Mutating a minibinder against an AsnC family transcriptional regulator

The surface covered by this binder consisted of a helix, a neighboring strand and the loop running on from that strand. It belonged to an AsnC family transcriptional regulator from Pseudomonadota. The 64-residue minibinder laid its third strand alongside the target's strand, while its second helix reached across to the target's helix. All structures and changes in binding described here came from computation, not from measurement.

Target sequence: MDELNRKMLALLQLDGRMSIADLANALKVSRATVKTRLDRLVAEGEITGFSVQLKSALSPHAVRAVMMLEIEGKPSNSLIVRLRAMPEVLAVHSTNGRWDFIVEIGTESLESFDHTIKAIRLLDSVSLSETSIKLTTHKSHA

Starting binder sequence: SLEKFISKLDPEDQELVREFFRLLRKNGYKITYVSKEDEDTFVVVYQDKDGDQFLTRFEVKEKK

A model of the two together, with the target as the first chain:
Amino acid sequence: MDELNRKMLALLQLDGRMSIADLANALKVSRATVKTRLDRLVAEGEITGFSVQLKSALSPHAVRAVMMLEIEGKPSNSLIVRLRAMPEVLAVHSTNGRWDFIVEIGTESLESFDHTIKAIRLLDSVSLSETSIKLTTHKSHA
Amino acid sequence: SLEKFISKLDPEDQELVREFFRLLRKNGYKITYVSKEDEDTFVVVYQDKDGDQFLTRFEVKEKK
């Protein structure tokens, strides 16, 4: 990753709607240079996508949770693929501790949350799970 | 106690916890255990209609 690409990515992280013209001006390069580099970053998977940040009331992920999974036997590639295919699953992490996987979940509602955790529990080899719903309240220090 | 835990939450989170218990009742799930694990964590263990048991925690985040 060269310096120009690093600067371009930093600008897009602050404002993903910057036009090719705006990026070219900010980076002091031609529009053709920006387009070529941006297209390559997308094609090579360095940019995996674009998203919007919403205030809580508008977010499709009003319920956020972490689900720990214990797997009976060896974890299979099909389990990980199926987890990642679920739109409610935001991330899957392998762990070395008491749990085999940590799954980050975002759902629109508690009804969708309930459906989602049940669906995950039905996946092959999932033997035990525990889920933590993330609250927005922060600890107050005395 | 459950009421003490709920009372310290912001209004959005209080409503989320209340909605969670409403969901369990609506679906006919049986609550088998409810307890505070620590000052920041509340645990609900429940059983769905098929007899499958679930554990769900509510955790208060630490300040940044």
């Amino acid at each position: 990753m060269d310096e120009l690409n690093r600067k371009m990515l930093a600008l897009l992280q602050l404002d993903g709607r910057m036009s090719i013209a705006d990026l070219a001006n900010a980076l002091k390069v031609s529009r053709a240079t920006v387009k070529t580099r941006l297209d390559r970053l997308v094609a090579e998977g360095e940019i995996t996508g674009f998203s919007v940040q919403l205030k809580s009331a508008l977010s499709p992920h009003a319920v956020r949770a972490v689900m720990m999974l214990e797997i009976e036997g060896k974890p299979s590639n099909s389990l990980i693929v199926r987890l990642r295919a679920m739109p409610e699953v935001l991330a899957v992490h392998s762990t070395n501790g008491r749990w085999d996987f940590i799954v980050e979940i975002g759902t629109e509602s508690l009804e969708s949350f309930d459906h989602t955790i049940k669906a995950i529990r039905l996946l092959d080899s999932v033997s035990l799970s525990e889920t933590s719903i993330k609250l927005t309240t922060h600890k107050s220090h005395a | 106690s459950l009421e003490k835990f709920i009372s310290k939450l912001d209004p959005e989170d209080q409503e989320l916890v209340r909605e969670f218990f409403r969901l369990l009742r609506k679906n006919g799930y049986k609550i088998t255990y409810v307890s505070k694990e620590d000052e920041d964590t509340f645990v609900v263990v429940y059983q769905d209609k098929d007899g499958d048991q679930f554990l769900t925690r509510f955790e208060v985040k630490e300040k940044k």

Each mutant was made from the baseline, meaning the best design up to that point. Mutations were always in the binder, and every residue numbered above 100 belongs to the target.

1. Tyr46Leu replaced a ring on the binder's second strand that only grazed the target's Asp114 and Ile117. Following this mutation, the complex showed severely impaired predicted binding. The binder could no longer be placed reliably on the target. So little direct contact hardly explained the loss, but the tyrosine may have supported the binder's own fold.

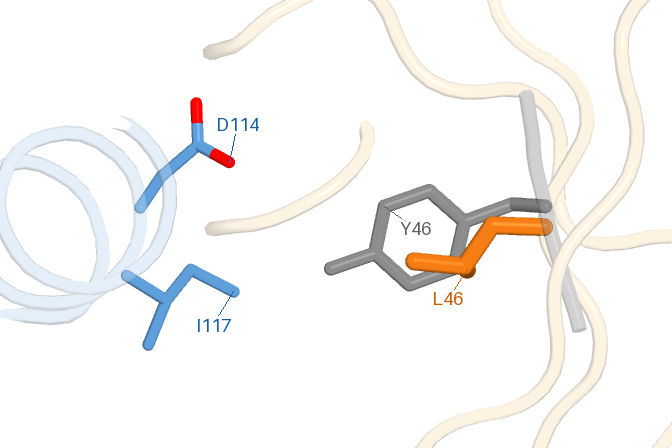
Tyr46Leu near Asp114 and Ile117, overlaid on the baseline pose, with the old side chain gray, the new one orange and target residues blue. Dashes in these pictures mark polar contacts in a single prediction; some don't hold up in repeat predictions, and the text doesn't count them.

2. Leu55Val shortened a third-strand residue that rested against Glu130 and formed a backbone hydrogen bond with Thr131. Compared with the baseline, it produced tighter predicted binding and was kept. Both contacts survived, while elsewhere Lys61 gained contact with His138 and Asp48 lost its packing against Lys118. Valine branches close to the backbone and favors strands, so it may have steadied the pairing.

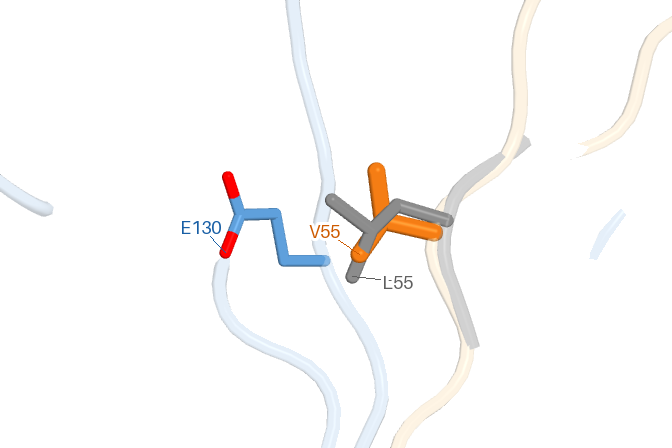
Leu55Val beside the target's Glu130.

3. Leu23Ile, Gln53Met and Lys63Glu came together. Leu23, in the second helix, had touched Leu110, Glu111 and Asp114, the Gln53 backbone had bonded to Arg121, and Lys63 had met His138. The model suggested that the set hindered recognition of the target. Ile23 retained only Glu111, Met53 kept the backbone bond, and Glu63 shifted to His141. Poorer packing between the helices was a plausible cause, although Glu19 picked up Leu110.

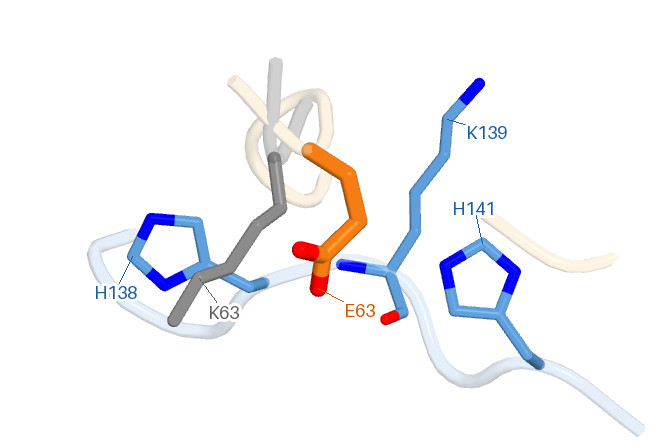
Lys63Glu with the target's His138, Lys139 and His141.

4. Glu59Phe changed a third-strand residue that hydrogen-bonded to Ser132 and paired its backbone with Ile133 and Leu135. It was predicted to be unfavorable for binding. Phenylalanine kept that pairing and still touched Ser132, but lost the hydrogen bond to it. Farther along, Lys61 lost its backbone bond to Thr137, suggesting that the bulky ring disturbed the end of the strand.

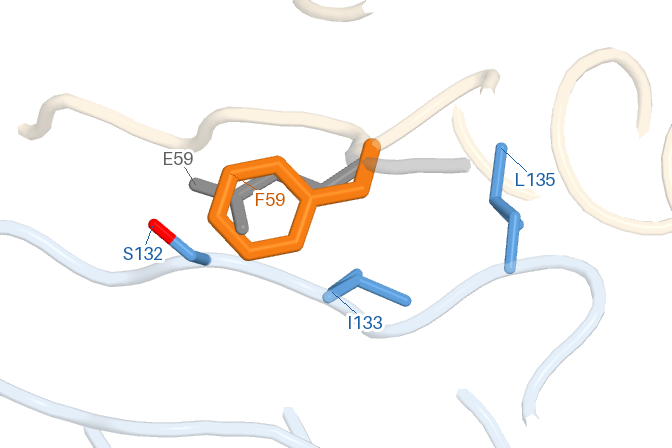
Glu59Phe with the target's Ser132, Ile133 and Leu135.

5. Leu23Asn, Arg57Val and Phe58Tyr altered both helix and strand. Leu23 had lain against the target helix, Arg57 had formed a salt bridge with Glu130 and backbone bonds with Thr131 and Ile133, and Phe58 had covered Ile133 and Leu135. After these mutations, computed binding was greatly impaired, and no dependable arrangement emerged. Removing the salt bridge or adding polar groups at hydrophobic contacts could each have contributed.

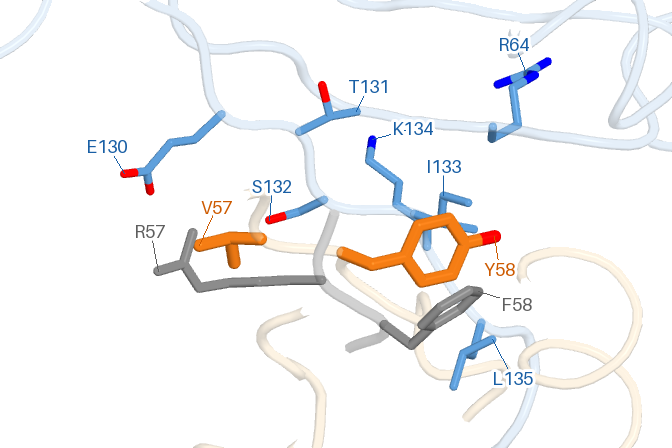
Arg57Val and Phe58Tyr overlaid on the baseline pose, along target residues Glu130 to Leu135.

6. Glu19Tyr, Glu59Trp and Lys61Arg enlarged three side chains. Glu19 had brushed Leu110, Glu59 had bonded to Ser132, and Lys61 had touched Thr136 and His138 while pairing with Thr137 and Lys139. Against the baseline, the trio gave far looser predicted binding, with no trustworthy pose. Tryptophan may have repeated the trouble with phenylalanine at position 59, though its effect was not isolated.

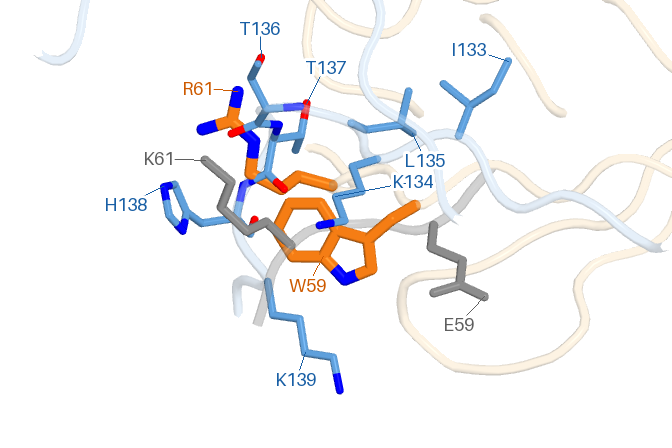
Lys61Arg and Glu59Trp overlaid on the baseline pose, along target residues Ile133 to Lys139.

7. Asp10Leu, Asp40Leu and Glu62Asn removed three negative charges. Asp10, in a loop, had contacted Thr137, while Asp40 and Glu62 had formed salt bridges with Lys139. Modelling indicated that the combination hindered recognition. Leu10 moved to Thr136 and His138, both salt bridges vanished, and Lys61 lost its backbone bond to Thr137. The hold on the target's loop had probably loosened.

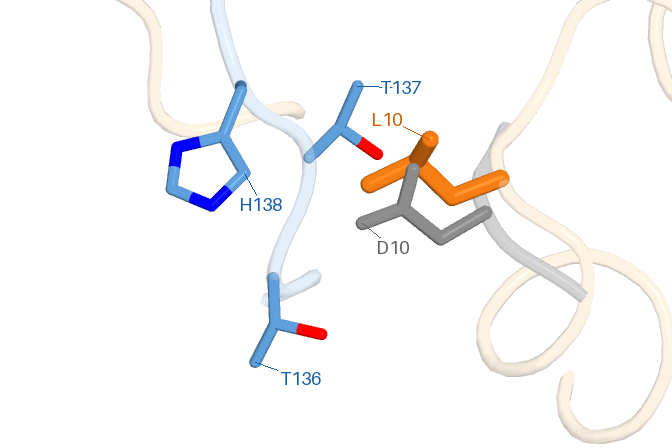
Asp10Leu with the target's Thr136, Thr137 and His138.

8. Glu59Lys reversed the charge on the residue bonded to Ser132 and paired with Ile133 and Leu135. The swap was unfavorable for predicted binding. Lysine only skimmed Ile133 and Leu135, without the backbone bonds, and Asp40 and Glu62 lost their packing against Lys139. A long, positive side chain may have been a poor neighbor for the target's Lys134.

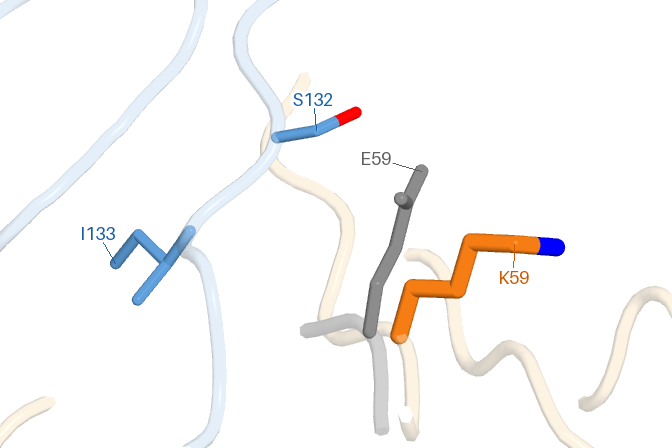
Glu59Lys with the target's Ser132 and Ile133.

9. Glu59Val, Lys61Glu and Lys63Glu changed the binder's far end, where Glu59 had bonded to Ser132, Lys61 had paired with Thr137 and Lys139, and both lysines had touched His138. Following these mutations, the complex showed improved predicted binding, and this became the baseline. Val59 kept its backbone bonds but left Ser132, Glu61 made only faint contacts, and Glu63 stayed on His138. The contacts did not explain the gain. Valine's preference for strands, or added negative charge near Lys134 and Lys139, might have helped.

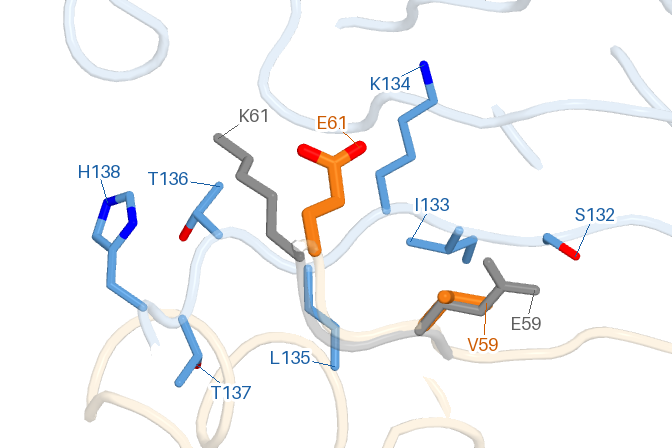
Lys61Glu and Glu59Val along target residues Ser132 to His138.

10. Asp13Gly, Arg57Gln and Phe58His replaced a helix residue hydrogen-bonded to Thr136 and Thr137, the salt-bridge partner of Glu130, and the ring over Ile133 and Leu135. Relative to the baseline, they produced much looser computed binding, and the binder's placement became uncertain. Glycine can destabilize a helix, glutamine lacks arginine's charge, and histidine is more polar than phenylalanine, so all three were suspects.

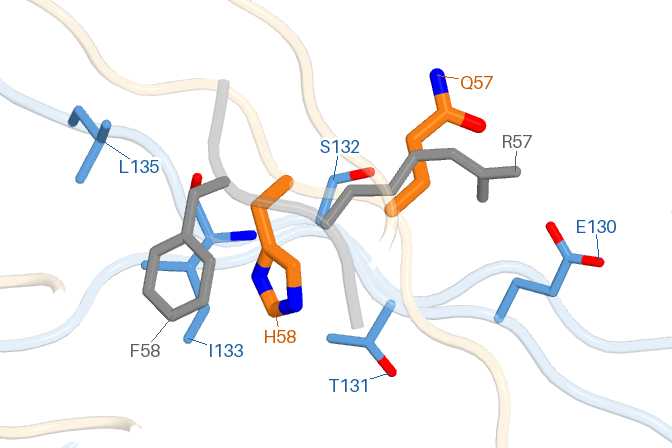
Arg57Gln and Phe58His overlaid on the baseline pose, near the target's Glu130, Ile133 and Leu135.

11. Asp13Asn, Phe54Trp and Thr56Val came next. Asp13 had bonded to Thr136 and Thr137, Phe54 had nestled against Ile117, Lys118 and Arg121, and Thr56 had touched Ile133. The model suggested that the set enhanced recognition, and it was carried forward. Trp54 and Val56 kept the same partners, Asn13 retained Leu135 and a bond to the Thr136 backbone, and Glu61 and Glu63 gained backbone bonds to Thr137. The larger ring or the longer strand pairing may have helped, but no single mutation could be credited.

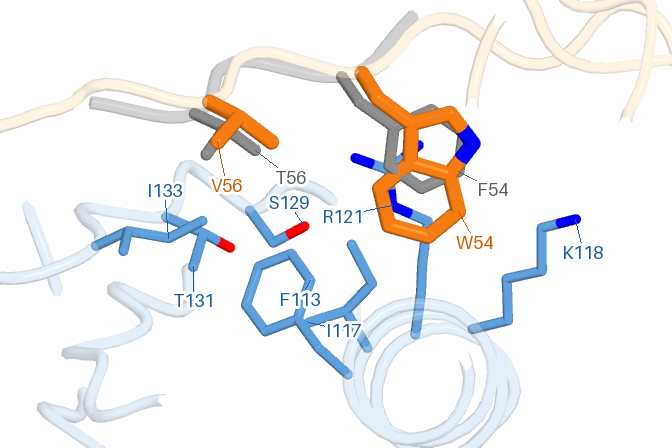
Phe54Trp and Thr56Val with target residues including Ile117, Lys118, Arg121 and Ile133.

12. Asn13His put a ring where asparagine touched Leu135 and bonded to the Thr136 backbone. It was roughly neutral for predicted binding, so Asn13 stayed. Histidine preserved both interactions and added packing against Thr136, while Val17 lost contact with Leu135. Either side chain could apparently supply the hydrogen bond.

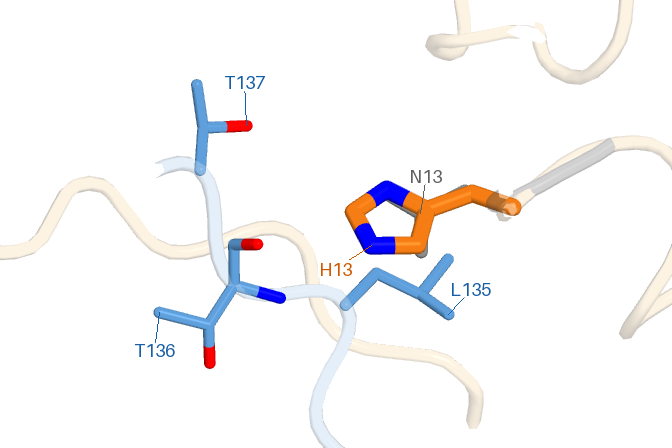
Asn13His with the target's Leu135, Thr136 and Thr137.

13. Arg57Tyr, Glu61Ser and Glu62Met removed charges along the third strand. Arg57 had bridged to Glu130, Glu61 had touched Lys134 and paired with Leu135 and Thr137, and Glu62 had leaned on Thr137. With these mutations, the complex showed impaired predicted binding. Tyr57 kept the backbone pairing without the salt bridge, and Ser61 and Met62 made only glancing contacts. Lost charge attraction and a frayed strand end were both plausible causes.

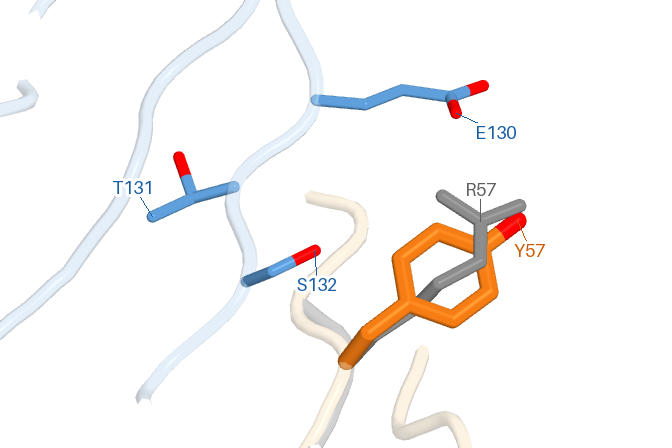
Arg57Tyr with the target's Glu130, Thr131 and Ser132.

14. Asn27Thr, Glu61Ser and Glu62Lys changed a helix residue that grazed Asp114 and the glutamates lying against Lys134 and Thr137. Compared with the baseline, they produced far looser modelled binding. Thr27 and Lys62 made no lasting contact, and Ser61 kept only its backbone bond to Leu135. A second loss involving Ser61 hinted that Glu61 mattered, and the new lysine may also have been repelled by Lys139.

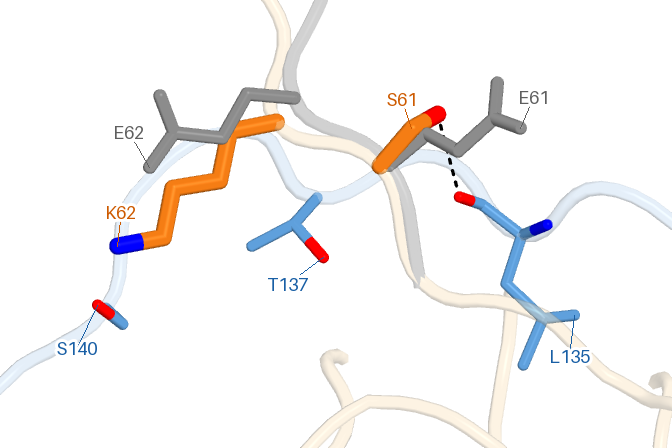
Glu61Ser and Glu62Lys near the target's Leu135, Thr137 and Ser140, with the baseline binder overlaid on the new pose.

15. Glu62Gln neutralized the side chain resting on Thr137 while preserving its size. The model suggested little effect on recognition, and the baseline stood. Glutamine lightly brushed Thr137 and Lys139, implying that the charge here contributed little in this design.

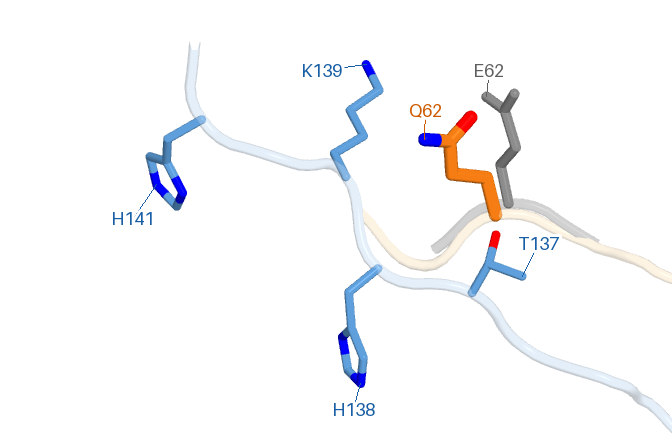
Glu62Gln with the target's Thr137, His138, Lys139 and His141.

16. Glu62Asn placed a shorter amide at the same contact with Thr137. It was essentially neutral for computed binding and was not kept. Asparagine scarcely reached Thr137, while Glu19 gained contact with Leu110. Side-chain length seemed to matter little here.

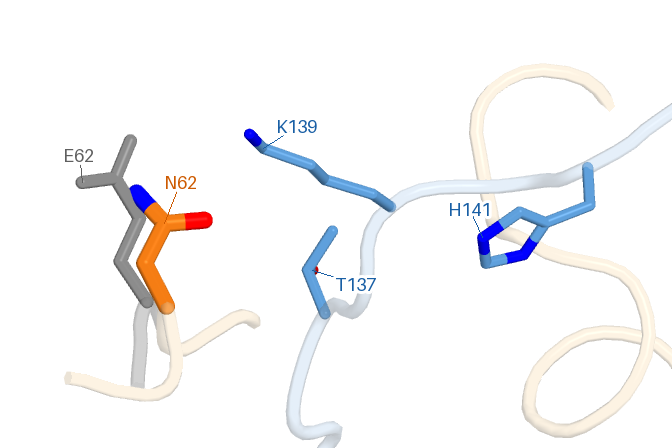
Glu62Asn with the target's Thr137, Lys139 and His141.

17. Asp48Glu, Phe58Arg and Glu62Val changed the residues touching Lys118, the Ile133 and Leu135 pair, and Thr137, respectively. Following these mutations, predicted binding was sharply impaired, and no reliable complex was found. The likeliest cause was a charged arginine on the hydrophobic patch, although it was not tested alone.

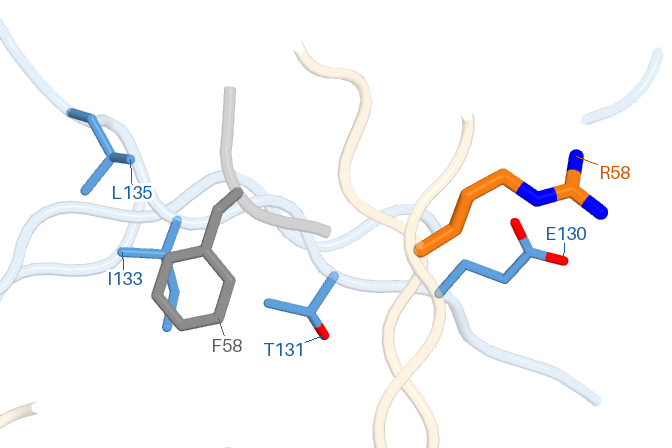
Phe58Arg overlaid on the baseline pose, near the target's Glu130, Thr131, Ile133 and Leu135.

18. Glu62Ala trimmed the side chain against Thr137 to a methyl group. It produced about the same predicted binding as the baseline, which was retained. Alanine made no persistent contact, and Glu63 lost its contact with Thr136, suggesting that both interactions were dispensable.

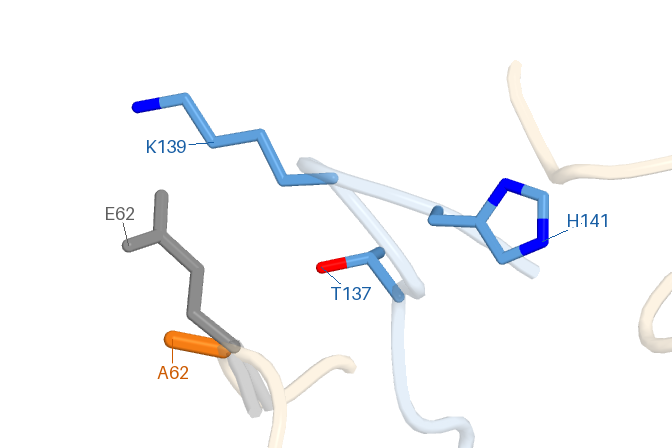
Glu62Ala with the target's Thr137, Lys139 and His141.

19. Val56Asn put a polar group where valine touched Ile133. In the model, recognition was largely unaffected, so Val56 stayed. Asparagine kept that contact and hydrogen-bonded to Thr131, while Phe5, Phe20 and Leu23 gained contact with Leu135, Ile133 and Asp114, respectively. These additions may have offset asparagine's weaker preference for strands.

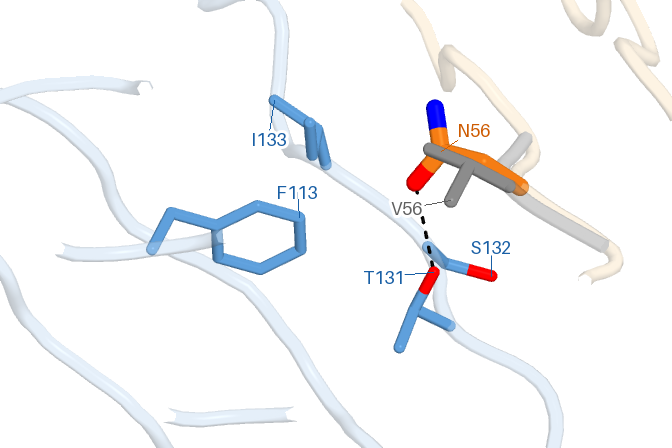
Val56Asn with the target's Phe113, Thr131, Ser132 and Ile133.

The best design overall was mutant 11, which carried Asp13Asn, Phe54Trp, Leu55Val, Thr56Val, Glu59Val, Lys61Glu and Lys63Glu. Its predicted binding was far better than that of the starting design, and its interface was modelled with confidence.

Final binder sequence: SLEKFISKLDPENQELVREFFRLLRKNGYKITYVSKEDEDTFVVVYQDKDGDQWVVRFVVEEEK

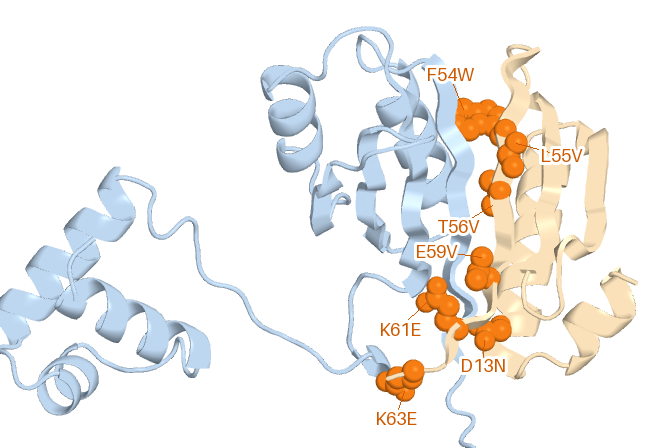
The final complex, with the target pale blue, the binder pale orange and side chains that differ from the start shown as orange spheres.

For this target, the predictions favored a binder strand paired backbone to backbone from Thr131 to Thr137, through binder positions 55, 57, 59, 61 and 63. Valine suited position 55, the only gain traced to a single mutation, and was part of an improved set at 59. Around that strand, the favored design placed Trp54 against Ile117, Lys118 and Arg121, Phe58 over Ile133 and Leu135, and hydrophobic Leu16, Phe20 and Leu23 on Leu110. Arg57 and Glu61 offered opposite charges to Glu130 and Lys134, and Tyr29 hydrogen-bonded to Asp114 and Lys118.

The predictions left room for asparagine or histidine at 13, valine or asparagine at 56, and several neutral residues at 62. They argued against leucine in place of Tyr46, and against phenylalanine or lysine at 59. With less certainty, because these came only in combinations, they also disfavored a more polar residue at 58, serine at 61, and the replacement of Leu23 or Arg57.